# Nanobody substitutions against a QacR C-terminal domain-containing protein

The target is a transcription regulator QacR C-terminal domain-containing protein from Pelotomaculum.

Target sequence: MFLYLEEQTFTEWWEQLDKIFSHCESVTEKLYAYGDFISGIERPLNSAEREFIGKVGTDSEAGKKFVAIVNKSFENIKKFISEGIASGECRNENLFELSFIISCFYSGLSRYSSYMMDKEASKVLYRKATTLLLHGISPRSGT

Starting nanobody, numbered sequentially: DVQLQASGGGSVQAGGSLRLSCVASQNILDFILMGWYRQVPGSQRERVALIAFDFTKYAGSVEGRFTISRDNAKNSIYLQMNNLKPEDSAVYYCRALTEDSYWGQGTQVTVSS

Modelled complex:
Amino acid sequence: MFLYLEEQTFTEWWEQLDKIFSHCESVTEKLYAYGDFISGIERPLNSAEREFIGKVGTDSEAGKKFVAIVNKSFENIKKFISEGIASGECRNENLFELSFIISCFYSGLSRYSSYMMDKEASKVLYRKATTLLLHGISPRSGT
Amino acid sequence: DVQLQASGGGSVQAGGSLRLSCVASQNILDFILMGWYRQVPGSQRERVALIAFDFTKYAGSVEGRFTISRDNAKNSIYLQMNNLKPEDSAVYYCRALTEDSYWGQGTQVTVSS
Repeated sequence: MFLYLEEQTFTEWWEQLDKIFSHCESVTEKLYAYGDFISGIERPLNSAEREFIGKVGTDSEAGKKFVAIVNKSFENIKKFISEGIASGECRNENLFELSFIISCFYSGLSRYSSYMMDKEASKVLYRKATTLLLHGISPRSGT
Repeated sequence: DVQLQASGGGSVQAGGSLRLSCVASQNILDFILMGWYRQVPGSQRERVALIAFDFTKYAGSVEGRFTISRDNAKNSIYLQMNNLKPEDSAVYYCRALTEDSYWGQGTQVTVSS
């Protein structure tokens, strides 16, 4: 039951994100859209996720299925980051490492912002964070 | 339902300046981002400038001559266009991105030699 609900939730989120992305013209726009989307969602399964992994461990059959579900989100992020590398919008770096760092960046915000701030303050925080990220991953002229 | 009203177009001689304005029907802080686009008849619409929070980006052909800015109190963005050239002649559109993309009606800019 938990793994089915978790997979359905991630699928629904990425379906919504894909609709928003269809209006985006660049990775810059996709990153701002992603940050805004994540800042506005509630994750009623967050504590259930932690409890589930704590009970089963990542090496069990159930734990491996959970990791596979989370990896689909990572693959989606990697897909649009690869577009940014190909277009020259992002630095030409190791795609896996860049995408992993970006995934962890937003996941860290998502984990702690839900405890510490309201929805409107969270949206501002994510926009600031996206700006910092873009300054770090964009090609720099003359330097 | 977002409505955008672009204005400030007109005719100017080469080397001149214009300032375009775009007023939104709602708080522009609610938008993911906004931008200015232009279109010459028979061509695709091209992005001229983008503003997202404090991040700005420009097309290479206008960088150093055009400046995008915003005024949150007036729910507006602006495009200051300096040192205009005949190739800048186009219909200029403003855009706002939310869950969907919303477009203003165009304002004509005509730069004569």

All structures and effects on binding described here are computed estimates, and none has been tested by experiment.

1. What happens when the nanobody's Phe55, in CDR2, is changed to Trp? Predicted affinity is essentially unchanged, so the starting design remains the parent sequence. Phe55 lies against the target's Thr28, Tyr32 and Thr131. The larger indole keeps Tyr32 but trades the threonines for Leu134, His135 and Ser138, while the nanobody's Ile32 and Ser101 lose contact with the target's Asp36 and His23, respectively. Gains and losses appear to cancel.

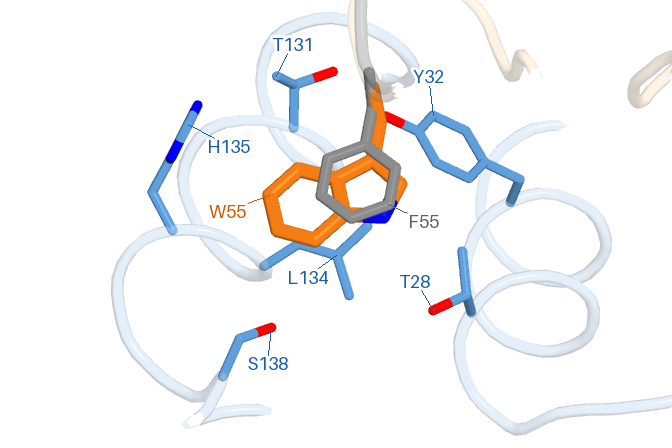
Phe55 to Trp near the target's Tyr32, Leu134 and His135, with the old side chain gray, the new one orange and target residues blue. Throughout, dashed lines are the polar contacts of just the one model drawn; a bond that most other predictions lack is treated as absent in the text.

2. How does Ile32 to Glu, in CDR1, fare? It is predicted to diminish binding sharply and is discarded. Ile32 nestles against the target's helical Tyr32, Ala33 and Asp36, whereas the variant yields no reliable model of the complex. A carboxylate would plausibly be a poor replacement for a hydrophobic side chain so close to the acidic Asp36.

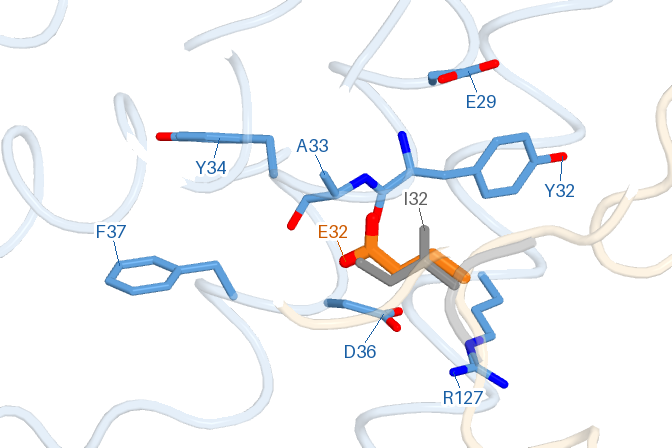
Ile32 to Glu, overlaid on the parent pose, beside the target's Tyr32, Ala33 and Asp36.

3. What about Phe31 to Leu in CDR1 together with Phe55 to Leu? The variant scores far below the parent sequence, with no dependable placement on the target. Phe31 had bonded to the target's Arg127 through its backbone, which leucine could also do, and Phe55 had rested on the target's Tyr32 and two threonines. Losing either ring could be responsible.

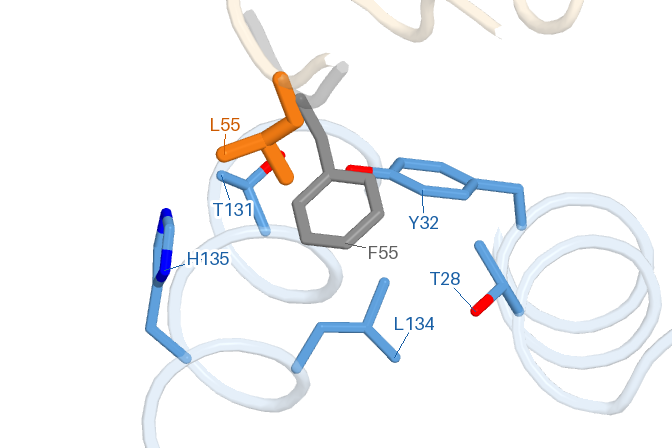
Phe55 to Leu, overlaid on the parent pose, near the target's Thr28, Tyr32 and Thr131.

4. How does the nanobody respond to Ile32 to Leu? Predicted affinity is much lower, and the parent sequence stays. The fit against the target's Tyr32, Ala33 and Asp36 gives way to an uncertain complex. Leucine matches isoleucine in size and hydrophobicity but branches one carbon farther out, so this position seems to depend on shape.

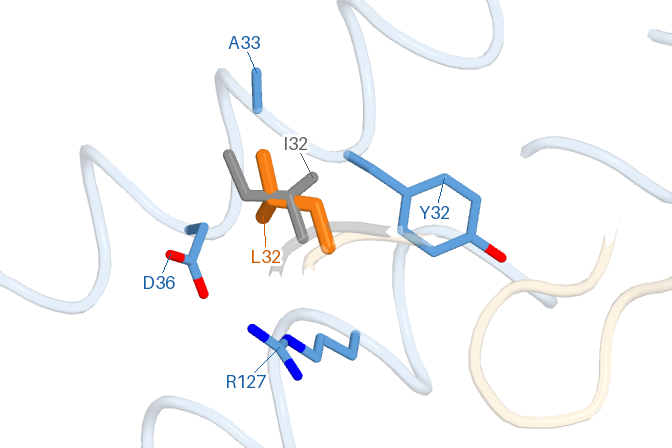
Ile32 to Leu beside the target's Tyr32, Ala33 and Asp36.

5. What follows from combining Phe31 to Glu, Ala52 to Pro and Leu97 to Trp, one in each CDR? The variant underperforms badly in silico and cannot be positioned with confidence. In the parent sequence, these residues meet the target's Arg127, Tyr32 and His23, respectively. A new charge, a constrained backbone or a bulky ring could each be disruptive, and their effects cannot be separated.

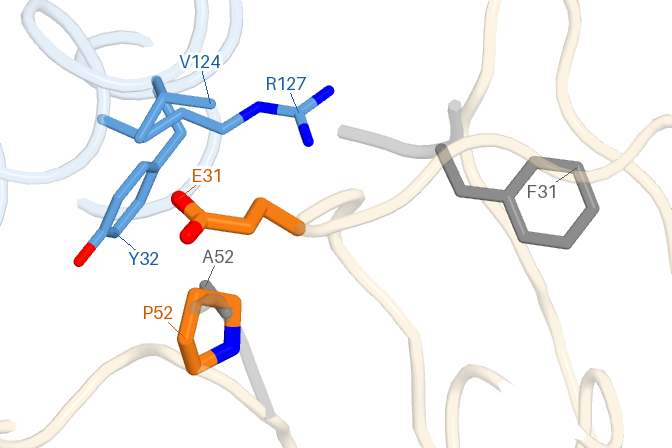
Ala52 to Pro and Phe31 to Glu, overlaid on the parent pose, near the target's Tyr32 and Arg127.

6. What is the effect of Leu33 to Ile in CDR1, with Arg95 to Lys and Asp100 to Asn in CDR3? The modelled interaction gets weaker, with no trustworthy pose, and the set is dropped. Leu33 had touched the target's Glu29, Arg95 had linked Glu29 and the backbone of His23, and Asp100 had hydrogen-bonded to His23. Lysine may bridge two partners less readily than arginine, though any of the three substitutions could be at fault.

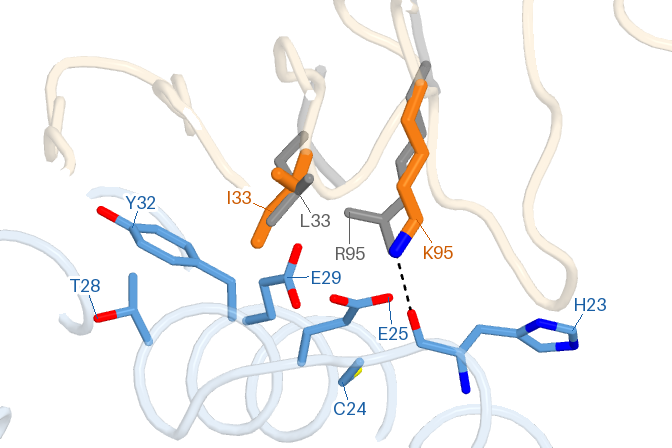
Arg95 to Lys and Leu33 to Ile near the target's His23 and Glu29.

7. How does Phe53 to Tyr, in CDR2, compare? It is predicted to boost binding and becomes the parent sequence. Phe53 lies along the target's Arg127 and Lys128; tyrosine keeps both and adds Val124 on the same helix. An aromatic ring suits the long stems of these basic residues, and the hydroxyl may suit their polar surroundings, although no new hydrogen bond appears.

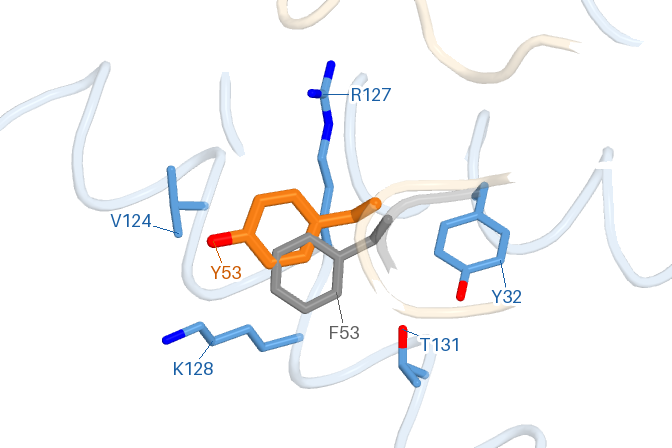
Phe53 to Tyr beside the target's Val124, Arg127 and Lys128.

8. What does Glu99 to Pro do in CDR3? Predicted affinity is higher, and the substitution is carried forward. Glu99 only grazes the target's Lys19, Ile20 and His23, while proline sits against Gln16, Lys19 and Ile20, perhaps also stiffening the loop. The nanobody shifts: its Arg47 gains a salt bridge to the target's Glu25, and its Ile32 leaves Ala33 and reaches Arg127. Hydrogen bonds from its Phe31 backbone to Arg127 and from its Tyr37 to Glu25 are lost, so the benefit may not be purely local.

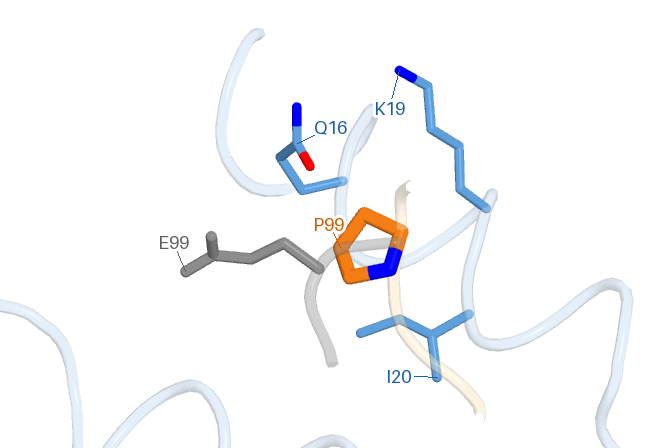
Glu99 to Pro, with the old binder overlaid on the new pose, near the target's Gln16, Lys19 and Ile20.

9. Where do Phe31 to Pro, Ile32 to Val and, in CDR3, Thr98 to Ile leave the design? Together they score far below the parent sequence and give no credible complex. Phe31 and Thr98 had only brushed the target, but Ile32 had been seated against the target's Tyr32, Asp36 and Arg127. Shortening it is a plausible cause, given its earlier sensitivity, but proline could also distort CDR1.

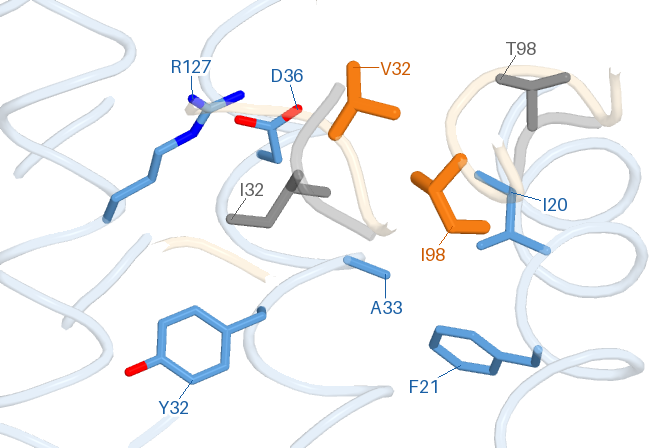
Thr98 to Ile and Ile32 to Val, overlaid on the parent pose, near the target's Ile20, Tyr32 and Asp36.

10. What comes of Tyr53 to Asn, Arg95 to Ile and Pro99 to Ala? The modelled interaction gets much weaker, and the pose is unresolved. The variant removes the ring lying on the target's Tyr32, Arg127 and Lys128, the proline against its Ile20, and an arginine now only skimming its His23. Two previously beneficial residues go at once, so no single substitution can be blamed.

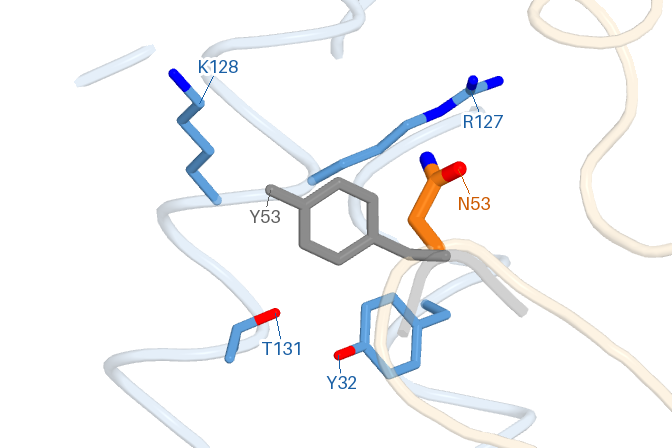
Tyr53 to Asn, overlaid on the parent pose, near the target's Tyr32, Arg127 and Lys128.

11. How does Phe55 to Leu perform on its own? It underperforms in silico and is set aside. Phenylalanine rests on the target's Thr28 and Tyr32, whereas leucine scarcely reaches Thr28. The nanobody's Arg95 gains a hydrogen bond to the target's His23, but this apparently cannot make up for the lost aromatic contact.

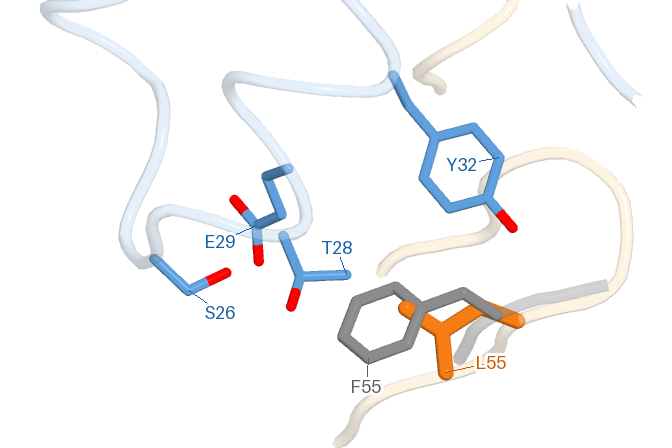
Phe55 to Leu near the target's Thr28 and Tyr32.

12. What if Phe55 to Trp is paired with Asp100 to Glu? Predicted affinity is lower, leaving the parent sequence in place. Trp55 gives up the target's Thr28, keeps Tyr32 and adds Thr131, Leu134 and His135. Glu100 settles on the target's His23, where Asp100 had hardly touched Lys19. The nanobody shifts, recovering the Phe31 and Tyr37 hydrogen bonds but losing the salt bridge from Arg47 to the target's Glu25. Broader contact at the substituted positions does not guarantee a better result.

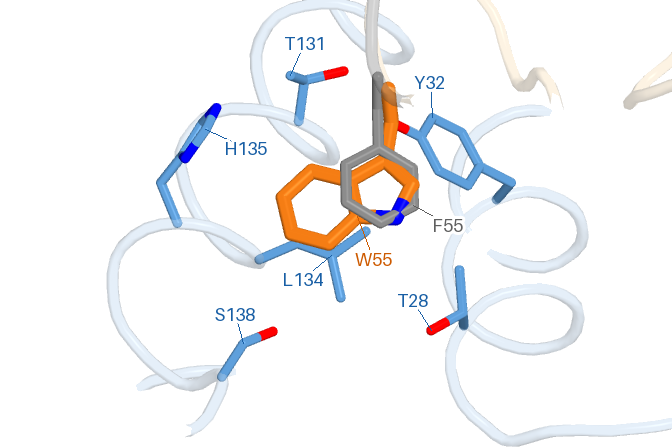
Phe55 to Trp, with the old binder overlaid on the new pose, near the target's Tyr32, Leu134 and His135.

13. What does reversing a CDR2 charge, Lys57 to Glu, do? It is predicted to diminish binding and is not kept. Lys57 hovers near the target's Glu25, Ser26 and Glu29, while glutamate makes only glancing contact with Thr28. The pose moves, again exchanging the Arg47 salt bridge to Glu25 for the Tyr37 hydrogen bond. In this setting, glutamate may give up a loose attraction to the acidic patch without finding a firm partner.

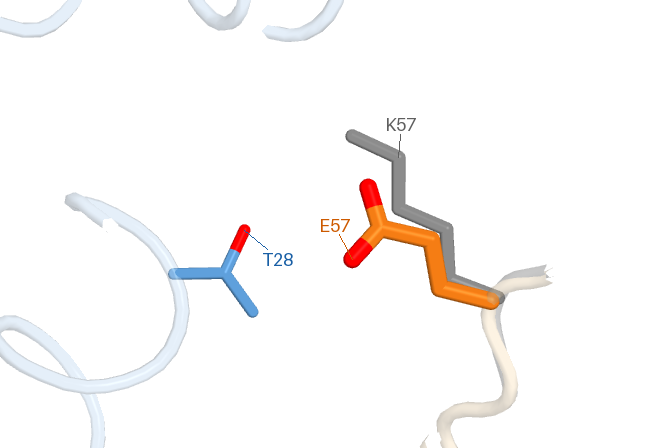
Lys57 to Glu, with the old binder overlaid on the new pose, near the target's Thr28.

14. How does Phe55 to Trp alone fare in the current parent sequence? It scores far below that sequence. The phenylalanine's contacts with the target's Thr28 and Tyr32 give way to a complex too uncertain to interpret. The same substitution was neutral in variant 1, so room for the indole probably depends on the neighboring residues and the pose.

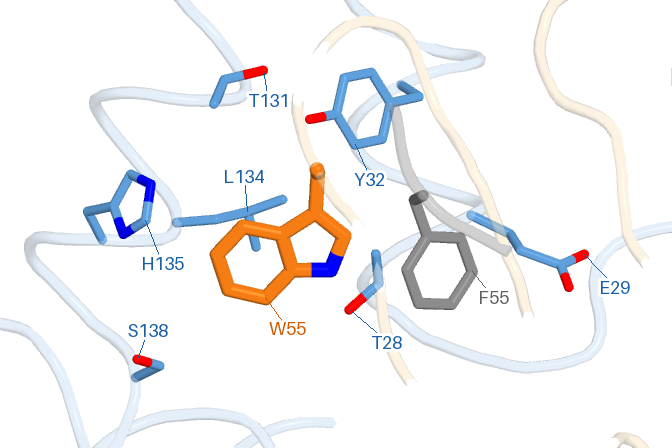
Phe55 to Trp near the target's Thr28, Tyr32 and His135.

15. And Asp100 to Glu by itself? The modelled interaction gets weaker, so the parent sequence is unchanged. The longer side chain leaves its faint contact with the target's Lys19 to lie on His23. The nanobody moves as in variant 12, regaining two hydrogen bonds while giving up the salt bridge to the target's Glu25. That exchange may be unfavorable here, but the contacts do not settle it.

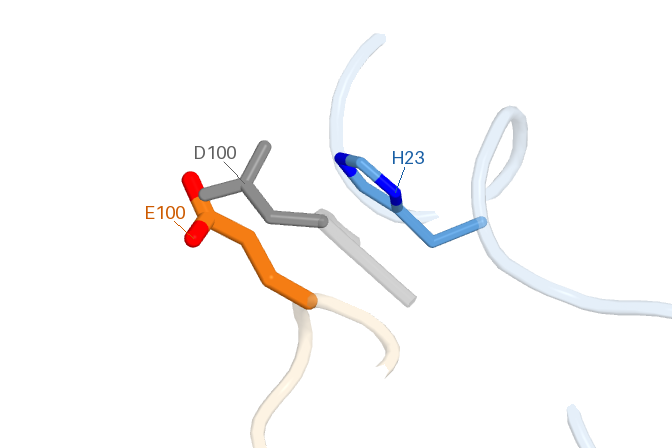
Asp100 to Glu, with the old binder overlaid on the new pose, beside the target's His23.

16. What happens when Phe55 to Trp, Lys57 to Glu and Asp100 to Glu are made together? The combination outperforms in silico and becomes the parent sequence, although each substitution alone fared worse. Trp55 spreads across the target's Tyr32, Thr131, Leu134, His135, Ser138 and Ser141. Glu57 now hydrogen-bonds to the target's Thr28, and Glu100 lies on His23. The pose shifts as in variant 12, which differs only in retaining Lys57, so Glu57 makes the difference in this background. It may secure Thr28 just as the ring at position 55 moves away from it.

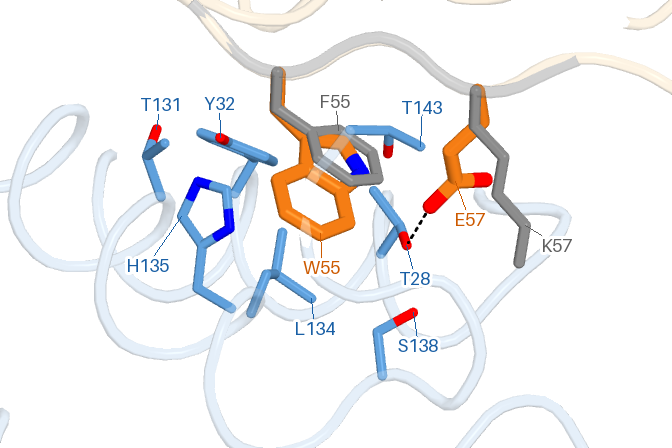
Phe55 to Trp and Lys57 to Glu, with the old binder overlaid on the new pose, near the target's Thr28, Tyr32 and His135.

17. What is the result of Leu33 to Ser with Thr98 to Phe? The pair is predicted to boost binding, and both are carried forward. Leu33 merely touches the target's Glu29, whereas serine also hydrogen-bonds to it. The nanobody's Leu50, Tyr53 and Arg95 gain contacts with the target's Glu29, Tyr32 and Glu25, respectively, while its Ile32 loses Asp36. Neither residue at position 98 contacts the target consistently. A small hydroxyl beside a carboxylate is the likelier explanation, though an indirect effect of Phe98 cannot be excluded.

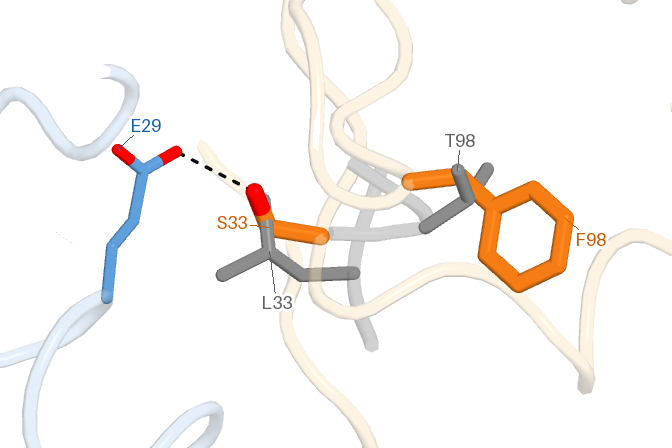
Leu33 to Ser and Thr98 to Phe, shown with the target's Glu29.

18. How does Tyr53 to Lys turn out? Predicted affinity is much lower, and the substitution is rejected. Lysine touches the same target residues as tyrosine, Tyr32, Arg127 and Lys128, and the nanobody's Asp30 and Thr56 even gain hydrogen bonds elsewhere. The likely problem is chemical: a positive charge replaces an aromatic ring beside two positive side chains.

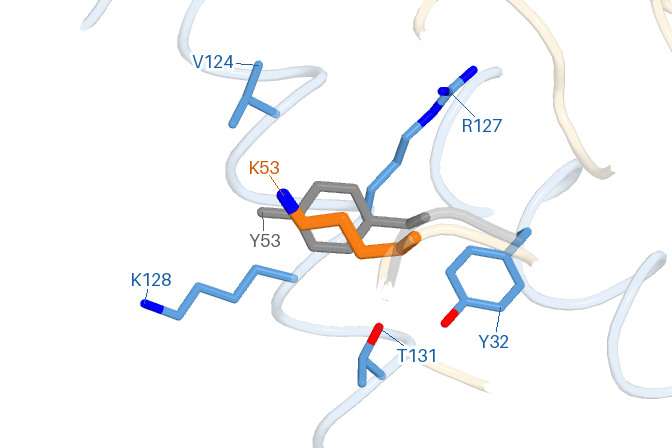
Tyr53 to Lys beside the target's Tyr32, Arg127 and Lys128.

Variant 17 is the best design overall, with a confidently modelled interface and a predicted affinity far above that of the start. It carries Leu33 to Ser, Phe53 to Tyr, Phe55 to Trp, Lys57 to Glu, Thr98 to Phe, Glu99 to Pro and Asp100 to Glu.

Final nanobody: DVQLQASGGGSVQAGGSLRLSCVASQNILDFISMGWYRQVPGSQRERVALIAYDWTEYAGSVEGRFTISRDNAKNSIYLQMNNLKPEDSAVYYCRALFPESYWGQGTQVTVSS

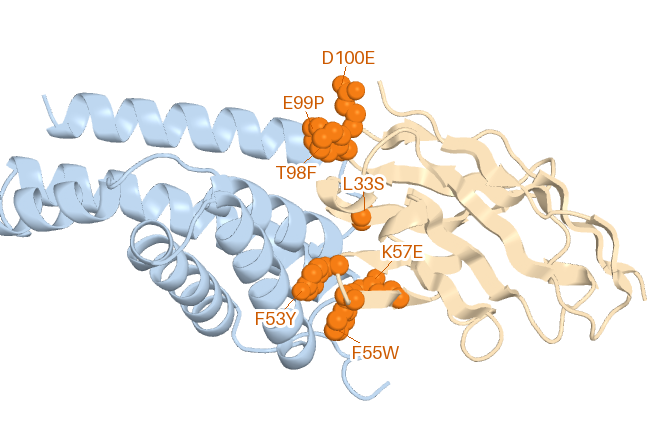
The final complex, with the target pale blue, the nanobody pale orange and the side chains that differ from the start as orange spheres.

The predictions favor a nanobody that surrounds the target's Tyr32 with Ile32, Ala52 and aromatic rings at positions 53 and 55. Tyrosine at 53 also covers the target's Arg127 and Lys128, while the CDR1 backbone bonds to Arg127. The target's acidic Glu25 and Glu29 are met by hydroxyls and positive charges, supplied by Ser33, Arg95 and the framework residues Tyr37 and Arg47. In CDR3, Pro99 suits the target's Ile20, with Leu97 and Glu100 against His23. Trp55, Glu57 and Glu100 are favored as a set and should be transferred together. The models argue against glutamate or even leucine at position 32, lysine at 53 and leucine at 55, and against assuming that a substitution behaves the same way in every parent sequence.